The target is an EGF-like calcium-binding domain-containing protein from Neognathae birds.

Target sequence: MGPGMRWGAGRGRPCSPSVPAADVDECAGKQHNCSQGDLCINTFGGHRCVRPKCPPPRHNTSYVKTSAFQCERNPCPMDSRACRLAATSISFHYLPLQANRTVPHVLFKMSTTRFVGDSLRFAITGGRGQGVFTVRRSDRQTGELVLTNPVVGPATLEVELEMSEFSRKVLLGKHIFKVTAFVSPYEF

Starting minibinder: MIASMLRIARRVAEENPDDAFLQRKARRARRRLRRFAREGLDGSEALQRFWRRFRRMVARHLDQ

Predicted complex (target, then binder):
Amino acid sequence: MGPGMRWGAGRGRPCSPSVPAADVDECAGKQHNCSQGDLCINTFGGHRCVRPKCPPPRHNTSYVKTSAFQCERNPCPMDSRACRLAATSISFHYLPLQANRTVPHVLFKMSTTRFVGDSLRFAITGGRGQGVFTVRRSDRQTGELVLTNPVVGPATLEVELEMSEFSRKVLLGKHIFKVTAFVSPYEF
Amino acid sequence: MIASMLRIARRVAEENPDDAFLQRKARRARRRLRRFAREGLDGSEALQRFWRRFRRMVARHLDQ
């Protein structure tokens, strides 16, 4: 069993097409049915179409879409504490998950390459699937989302994670990770 | 503020490494933002208009 999923591992090789029970890359073919503008996510035994959206503007806080899966907060008005306390970034992560996965299983890692403060905190802050996960620190700059209970598919698990950076107990920034796991009906 | 805008433009380039269109647009946006800063135009209507156009262009491109 290899290490859990790592953020930024974008160069996954497809499995050999000669493996007869392996998943097919549904998103590479013309046979997926995602609408224009949707993103296709391969799952075990199929695909899913998603269209993550940045939060709508609130009167003091707005976000810029900076990639297909990433939002960054626009500069705050000088007199808005609510804006400064809002998340600095929001990212969306879509992951396939095998049914009845042996636990514990590290599903997702959070880290920062620009650690300016003196501490990071990691937390689960919501989501329908949060009861089967925990968050733990793996080192000073990395938190891990860990599956702690096996899950039977088909199911969609949603968990919202927060990484908060502090310096001398002052919040420097808060980053939200919205993780969606597509649990296969198959145990392979 | 121009510093935050420069950071966001850099993020667009970093988060879309294989997108030549966004690489070019982010690079040009950073050059223009630095020019706004040198000319003391932080807070100007021209800067805000430029930033709004940049944000909408990026979003439109990503939604194709």

All structures and effects described here come from computational predictions evaluated at the interface, not from measurements.

The first mutant is E15Q. In the binder's first helix, E15 hydrogen-bonds to target T66 and rests against Q70, close to the like-charged E72. Predicted affinity increases, and this becomes the best design so far. Q15 keeps both contacts and adds a hydrogen bond to E72, although binder R7 loses its salt bridge there. The amide probably turns a repulsive neighbor into a partner.

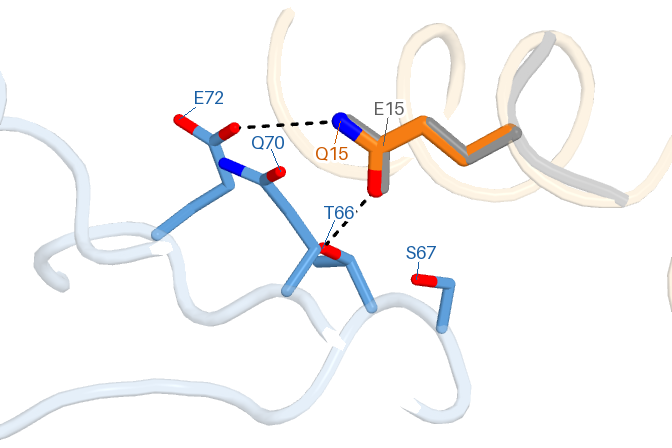
E15Q beside target T66, Q70 and E72, with the old side chain gray, the new one orange and target residues blue. In every panel, a dashed line is a polar contact in that particular model; the text counts only contacts that most of the models share.

Next comes K25E+R55I+R56E. R55, in the third helix, lies against target V64, while K25 in the second helix and R56 make no steady contact. The mutant is predicted to outperform the best design so far, and all three mutations are kept. I55 still meets V64, and neither glutamate engages the target. A hydrophobic partner for valine may help, as may shedding positive charge, but these cannot be separated.

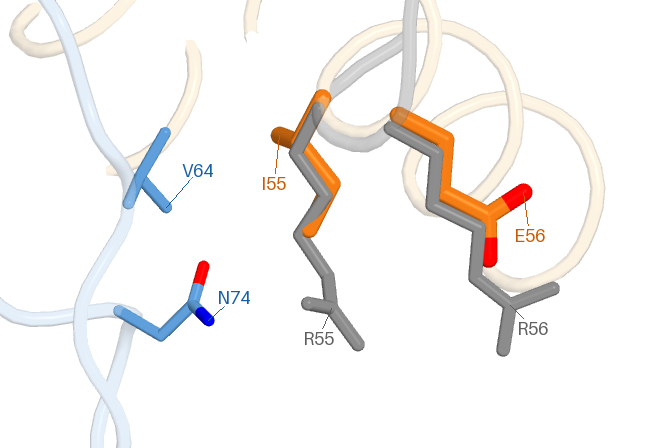
R55I and R56E near target V64 and N74.

Q15R+E39K+L62F alters the glutamine bonded to target T66 and E72, a non-contacting second-helix glutamate, and the third-helix leucine covering target K65, T66 and S67. It probably makes no difference to binding and is not kept. R15 retains the T66 bond and forms a salt bridge with E72, F62 additionally reaches A68, and binder D63 switches from target K65 to R51. These look like roughly even exchanges.

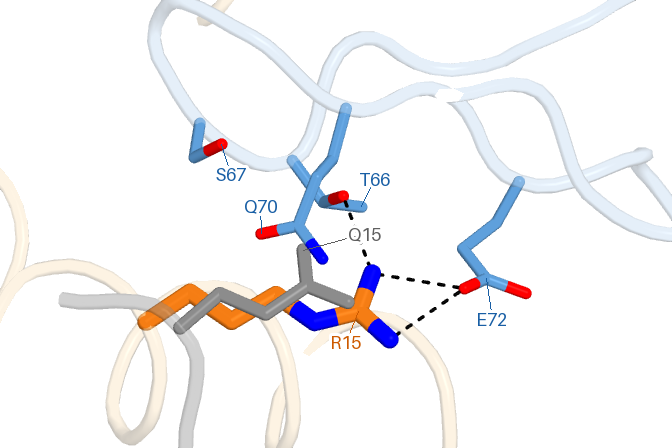
Q15R with target T66, S67, Q70 and E72.

R10K+V12P+Q15D falls entirely in the first helix, where R10 sits near target R114, V12 rests on T66, and Q15 bonds to T66 and E72. Predicted binding deteriorates sharply, and no reliable pose emerges. Proline could break the helix, and aspartate would return negative charge beside E72, though neither is tested alone.

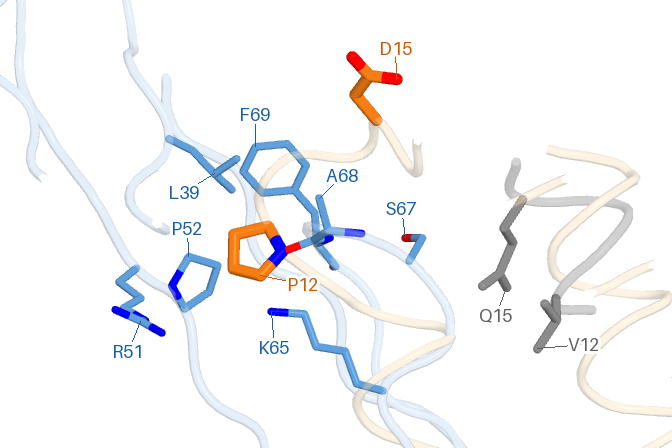
Q15D and V12P, laid onto the earlier design's pose, with target residues including K65, S67 and A68.

Q15L+L62A replaces that hydrogen-bonding glutamine and the leucine lying along target K65 to S67. The mutant likely ranks far below the best design so far. L15 touches Q70 but cannot make the hydrogen bonds, and A62 reaches only S67. Binder V58 now leans on T66 and D63 on K65, apparently too little to offset losses in both helices.

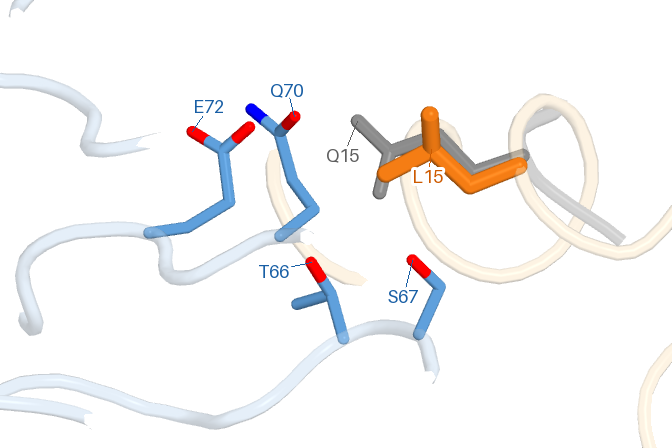
Q15L among target T66, S67, Q70 and E72.

In I55Q+Q64R, the outgoing isoleucine contacts target V64, and the binder's terminal glutamine has no steady partner. Modelled engagement improves, making this the best design so far. Q55 stays against V64 and adds a hydrogen bond to target N74, whereas R64 only grazes Q36 and G37. The new bond is the more plausible contributor, since glutamine offers both a short nonpolar stem and a polar tip.

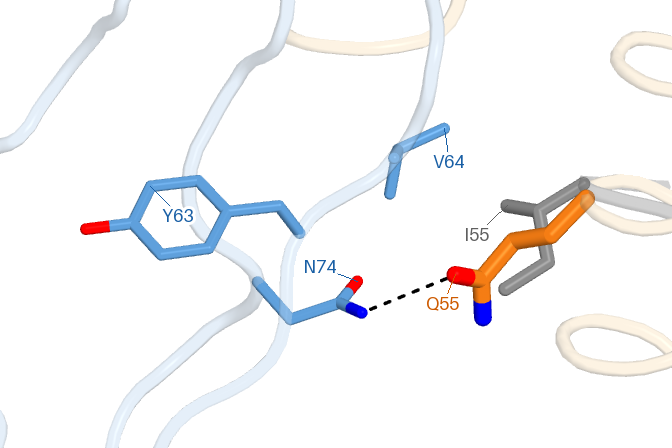
I55Q next to target Y63, V64 and N74.

E14W+L62W+R64N changes a first-helix glutamate salt-bridged to target R114, the leucine over K65 to S67, and the lightly contacting terminal arginine. Predicted affinity decreases. W14 merely brushes target R6, and N64 brushes Q36. W62 bonds to the K65 backbone and reaches A68 but leaves T66, while binder D63 loses its salt bridge with K65. Tryptophan may be too bulky here, although the blame could be shared.

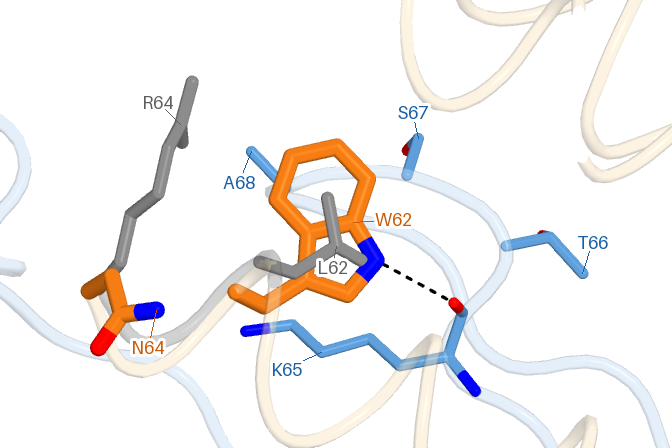
L62W and R64N by target K65, T66, S67 and A68, with the old binder laid onto the new pose.

N16H acts in the loop after the first helix, where N16 hydrogen-bonds to the backbone of target T66 and touches S67. With it in place, the binder is predicted to fall well short of the best design so far. H16 keeps the S67 contact but loses the bond. Binder Q15 shifts from Q70 toward T66 and S67, and binder R11 no longer lies against E72. The asparagine probably anchors this end of the helix to the target strand.

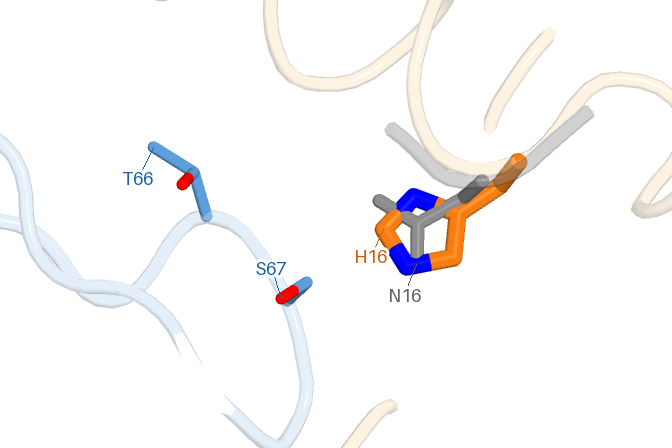
N16H beside target T66 and S67.

S4D+I8W changes first-helix residues that rest on target P75 and V64, respectively. The pair probably impairs binding severely, and the binder has no dependable placement. A charge against proline or a large ring crowding V64 could each be responsible.

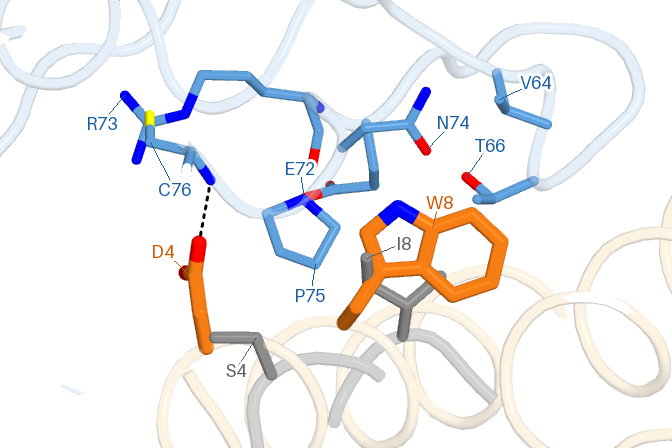
I8W and S4D with target residues including V64, E72, N74 and P75.

Q55R+E56R restores two starting arginines, replacing the glutamine that contacts target V64 and N74 and its non-contacting neighbor. Predicted binding weakens. R55 still lies on V64 but lacks the N74 bond, and R56 finds no steady partner. Both the lost bond and the added positive charge fit the earlier results at these positions.

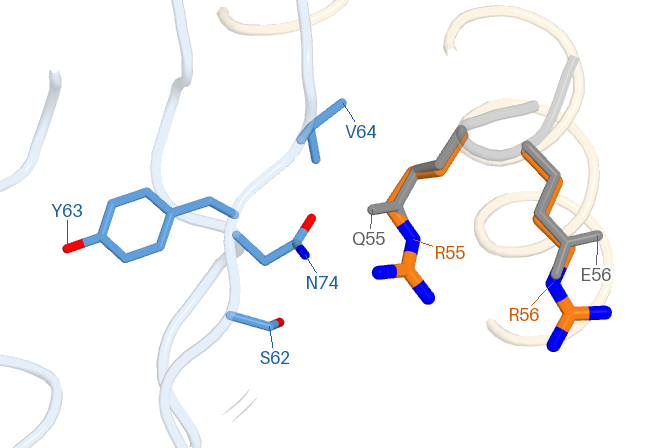
Q55R and E56R near target Y63, V64 and N74.

R10E+E14G alters the two binder residues near target R114, one sharing its charge and the other salt-bridged to it. The mutant likely ranks alongside the best design so far and is not adopted. Neither new residue holds a contact. Either relieving the repulsion balances losing the bridge, or this patch matters little.

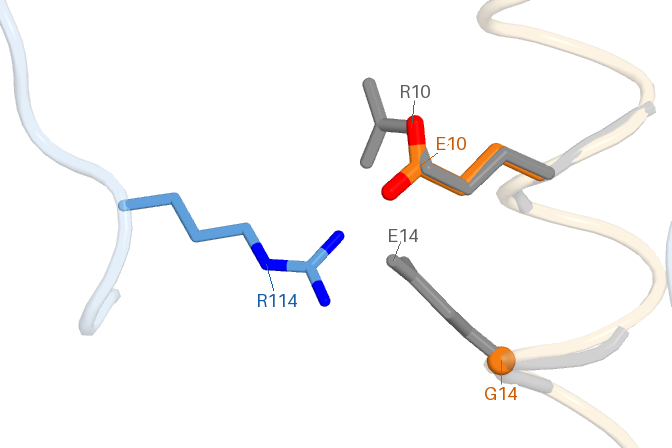
E14G and R10E with target R114.

I8Y+Q15Y replaces the isoleucine on target V64 and the glutamine bonded to T66 and E72. Predicted affinity drops steeply, with no trustworthy pose. Two aromatic rings may be more than this face of the helix can fit against the target strands.

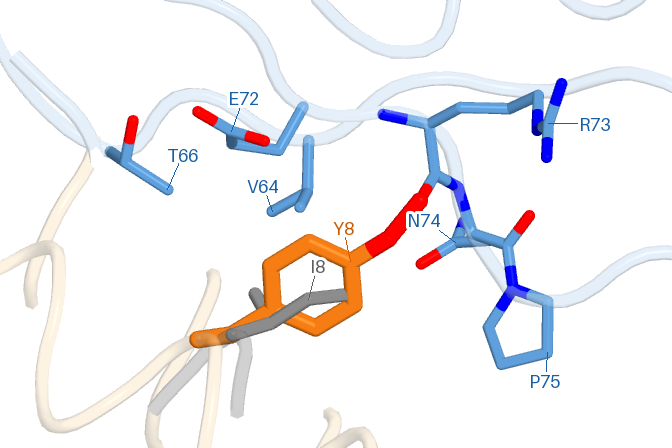
I8Y with target residues including V64, T66 and E72.

I8L+N16V+R64F changes the binder's contact with target V64, its bond to the T66 backbone, and the terminal residue skimming Q36 and G37. The mutant is expected to underperform the best design so far by a wide margin, and its pose is unresolved. Valine cannot supply the asparagine's hydrogen bond, which might be explanation enough, so little can be concluded about leucine at position 8.

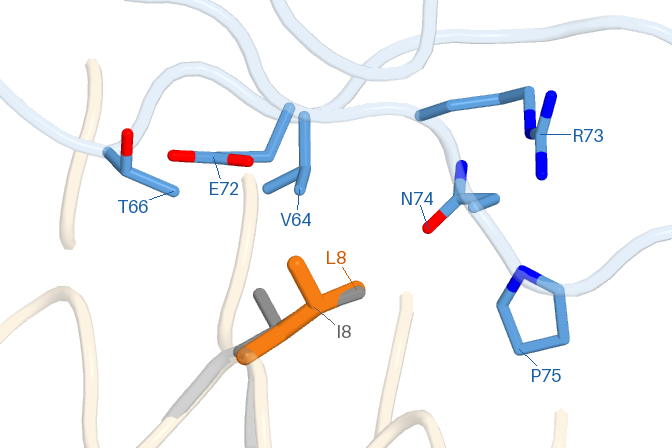
I8L facing target V64, T66 and E72.

I8W+Q15A again replaces the isoleucine against target V64 and the glutamine bridging T66 and E72. It probably harms binding greatly, and no convincing complex is modelled. Tryptophan is common to this mutant and S4D+I8W, suggesting a steric problem, but alanine also removes the hydrogen-bonding group at position 15.

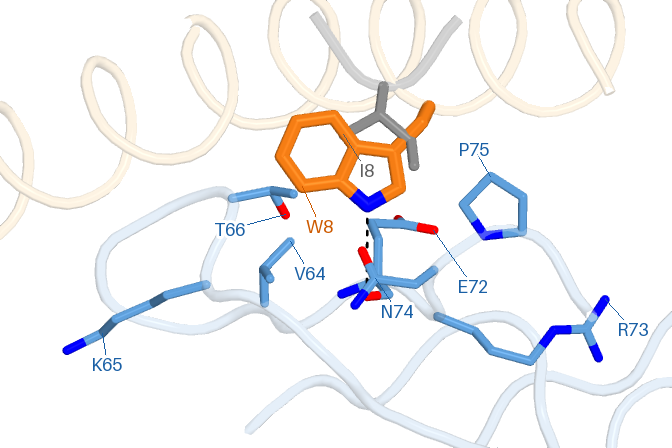
I8W with target residues including V64, K65, T66 and E72.

R64A shortens the binder's terminal arginine, which only skirts target Q36 and G37. Predicted binding holds steady, and R64 stays. A64 still grazes Q36. The arginine seems dispensable, which supports Q55 as the source of the earlier gain from I55Q+Q64R.

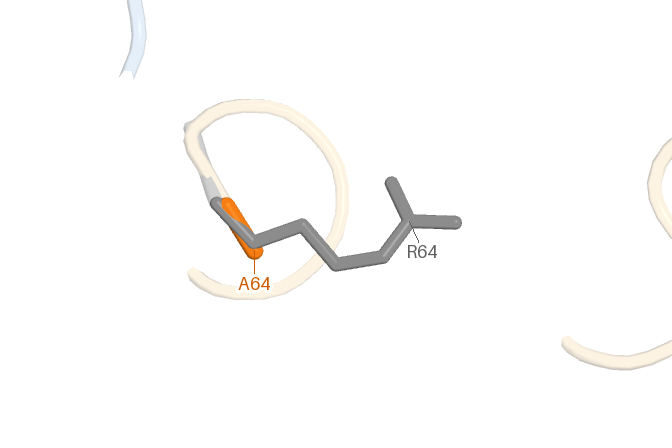
R64A, with no target residue close enough to be drawn.

E14H replaces the binder glutamate paired with target R114. Modelled engagement is comparable to the best design so far, and the mutation is not kept. H14 makes no steady contact, so the salt bridge appears to contribute little.

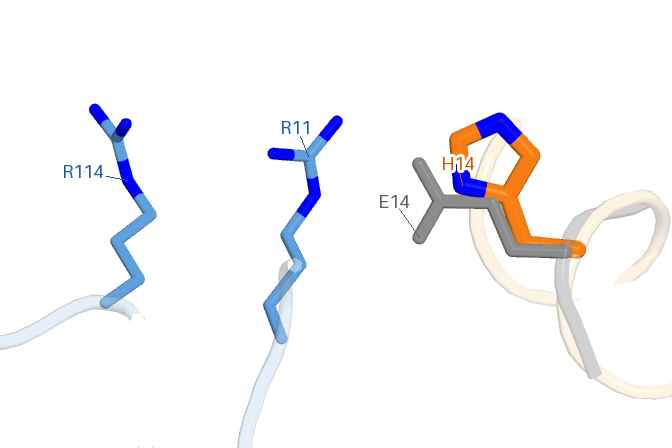
E14H with target R11 and R114.

The best design overall is thus the one reached with I55Q+Q64R, carrying E15Q+K25E+R55Q+R56E+Q64R relative to the start. It is predicted to bind far better than the starting design, with a confidently modelled interface.

Final sequence: MIASMLRIARRVAEQNPDDAFLQREARRARRRLRRFAREGLDGSEALQRFWRRFQEMVARHLDR

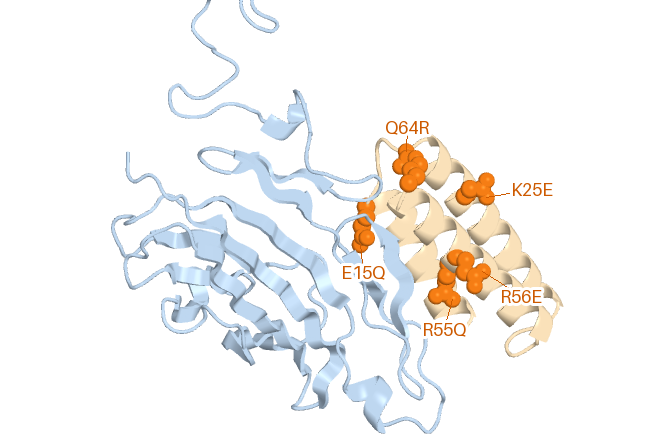
The final complex, with the target pale blue, the binder pale orange and side chains that differ from the start as orange spheres.

The predictions favor a binder that lays compact hydrophobic residues and neutral hydrogen-bonding groups along the target's strands, from V64 to E72, and the following loop at N74 and P75. Amides stand out: binder N16 for the T66 backbone, Q15 for T66 and E72, and Q55 for V64 and N74. Arginine appears tolerable at 15, probably because it keeps the T66 bond. Binder I8, V12 and L62 provide the packing, though none was varied alone, and phenylalanine seems acceptable at 62. The favored design also keeps binder M1 and S4 on target P75, R11 on E72, W51 on N74 and D63 on K65, while positions 14 and 64, and perhaps 10, look permissive.

The models argue against negative charge at 15 and against giving up the hydrogen bonds at 15 or 16. More tentatively, from combined mutations, they disfavor aromatics at 8, proline at 12, alanine or tryptophan at 62, and paired arginines at 55 and 56.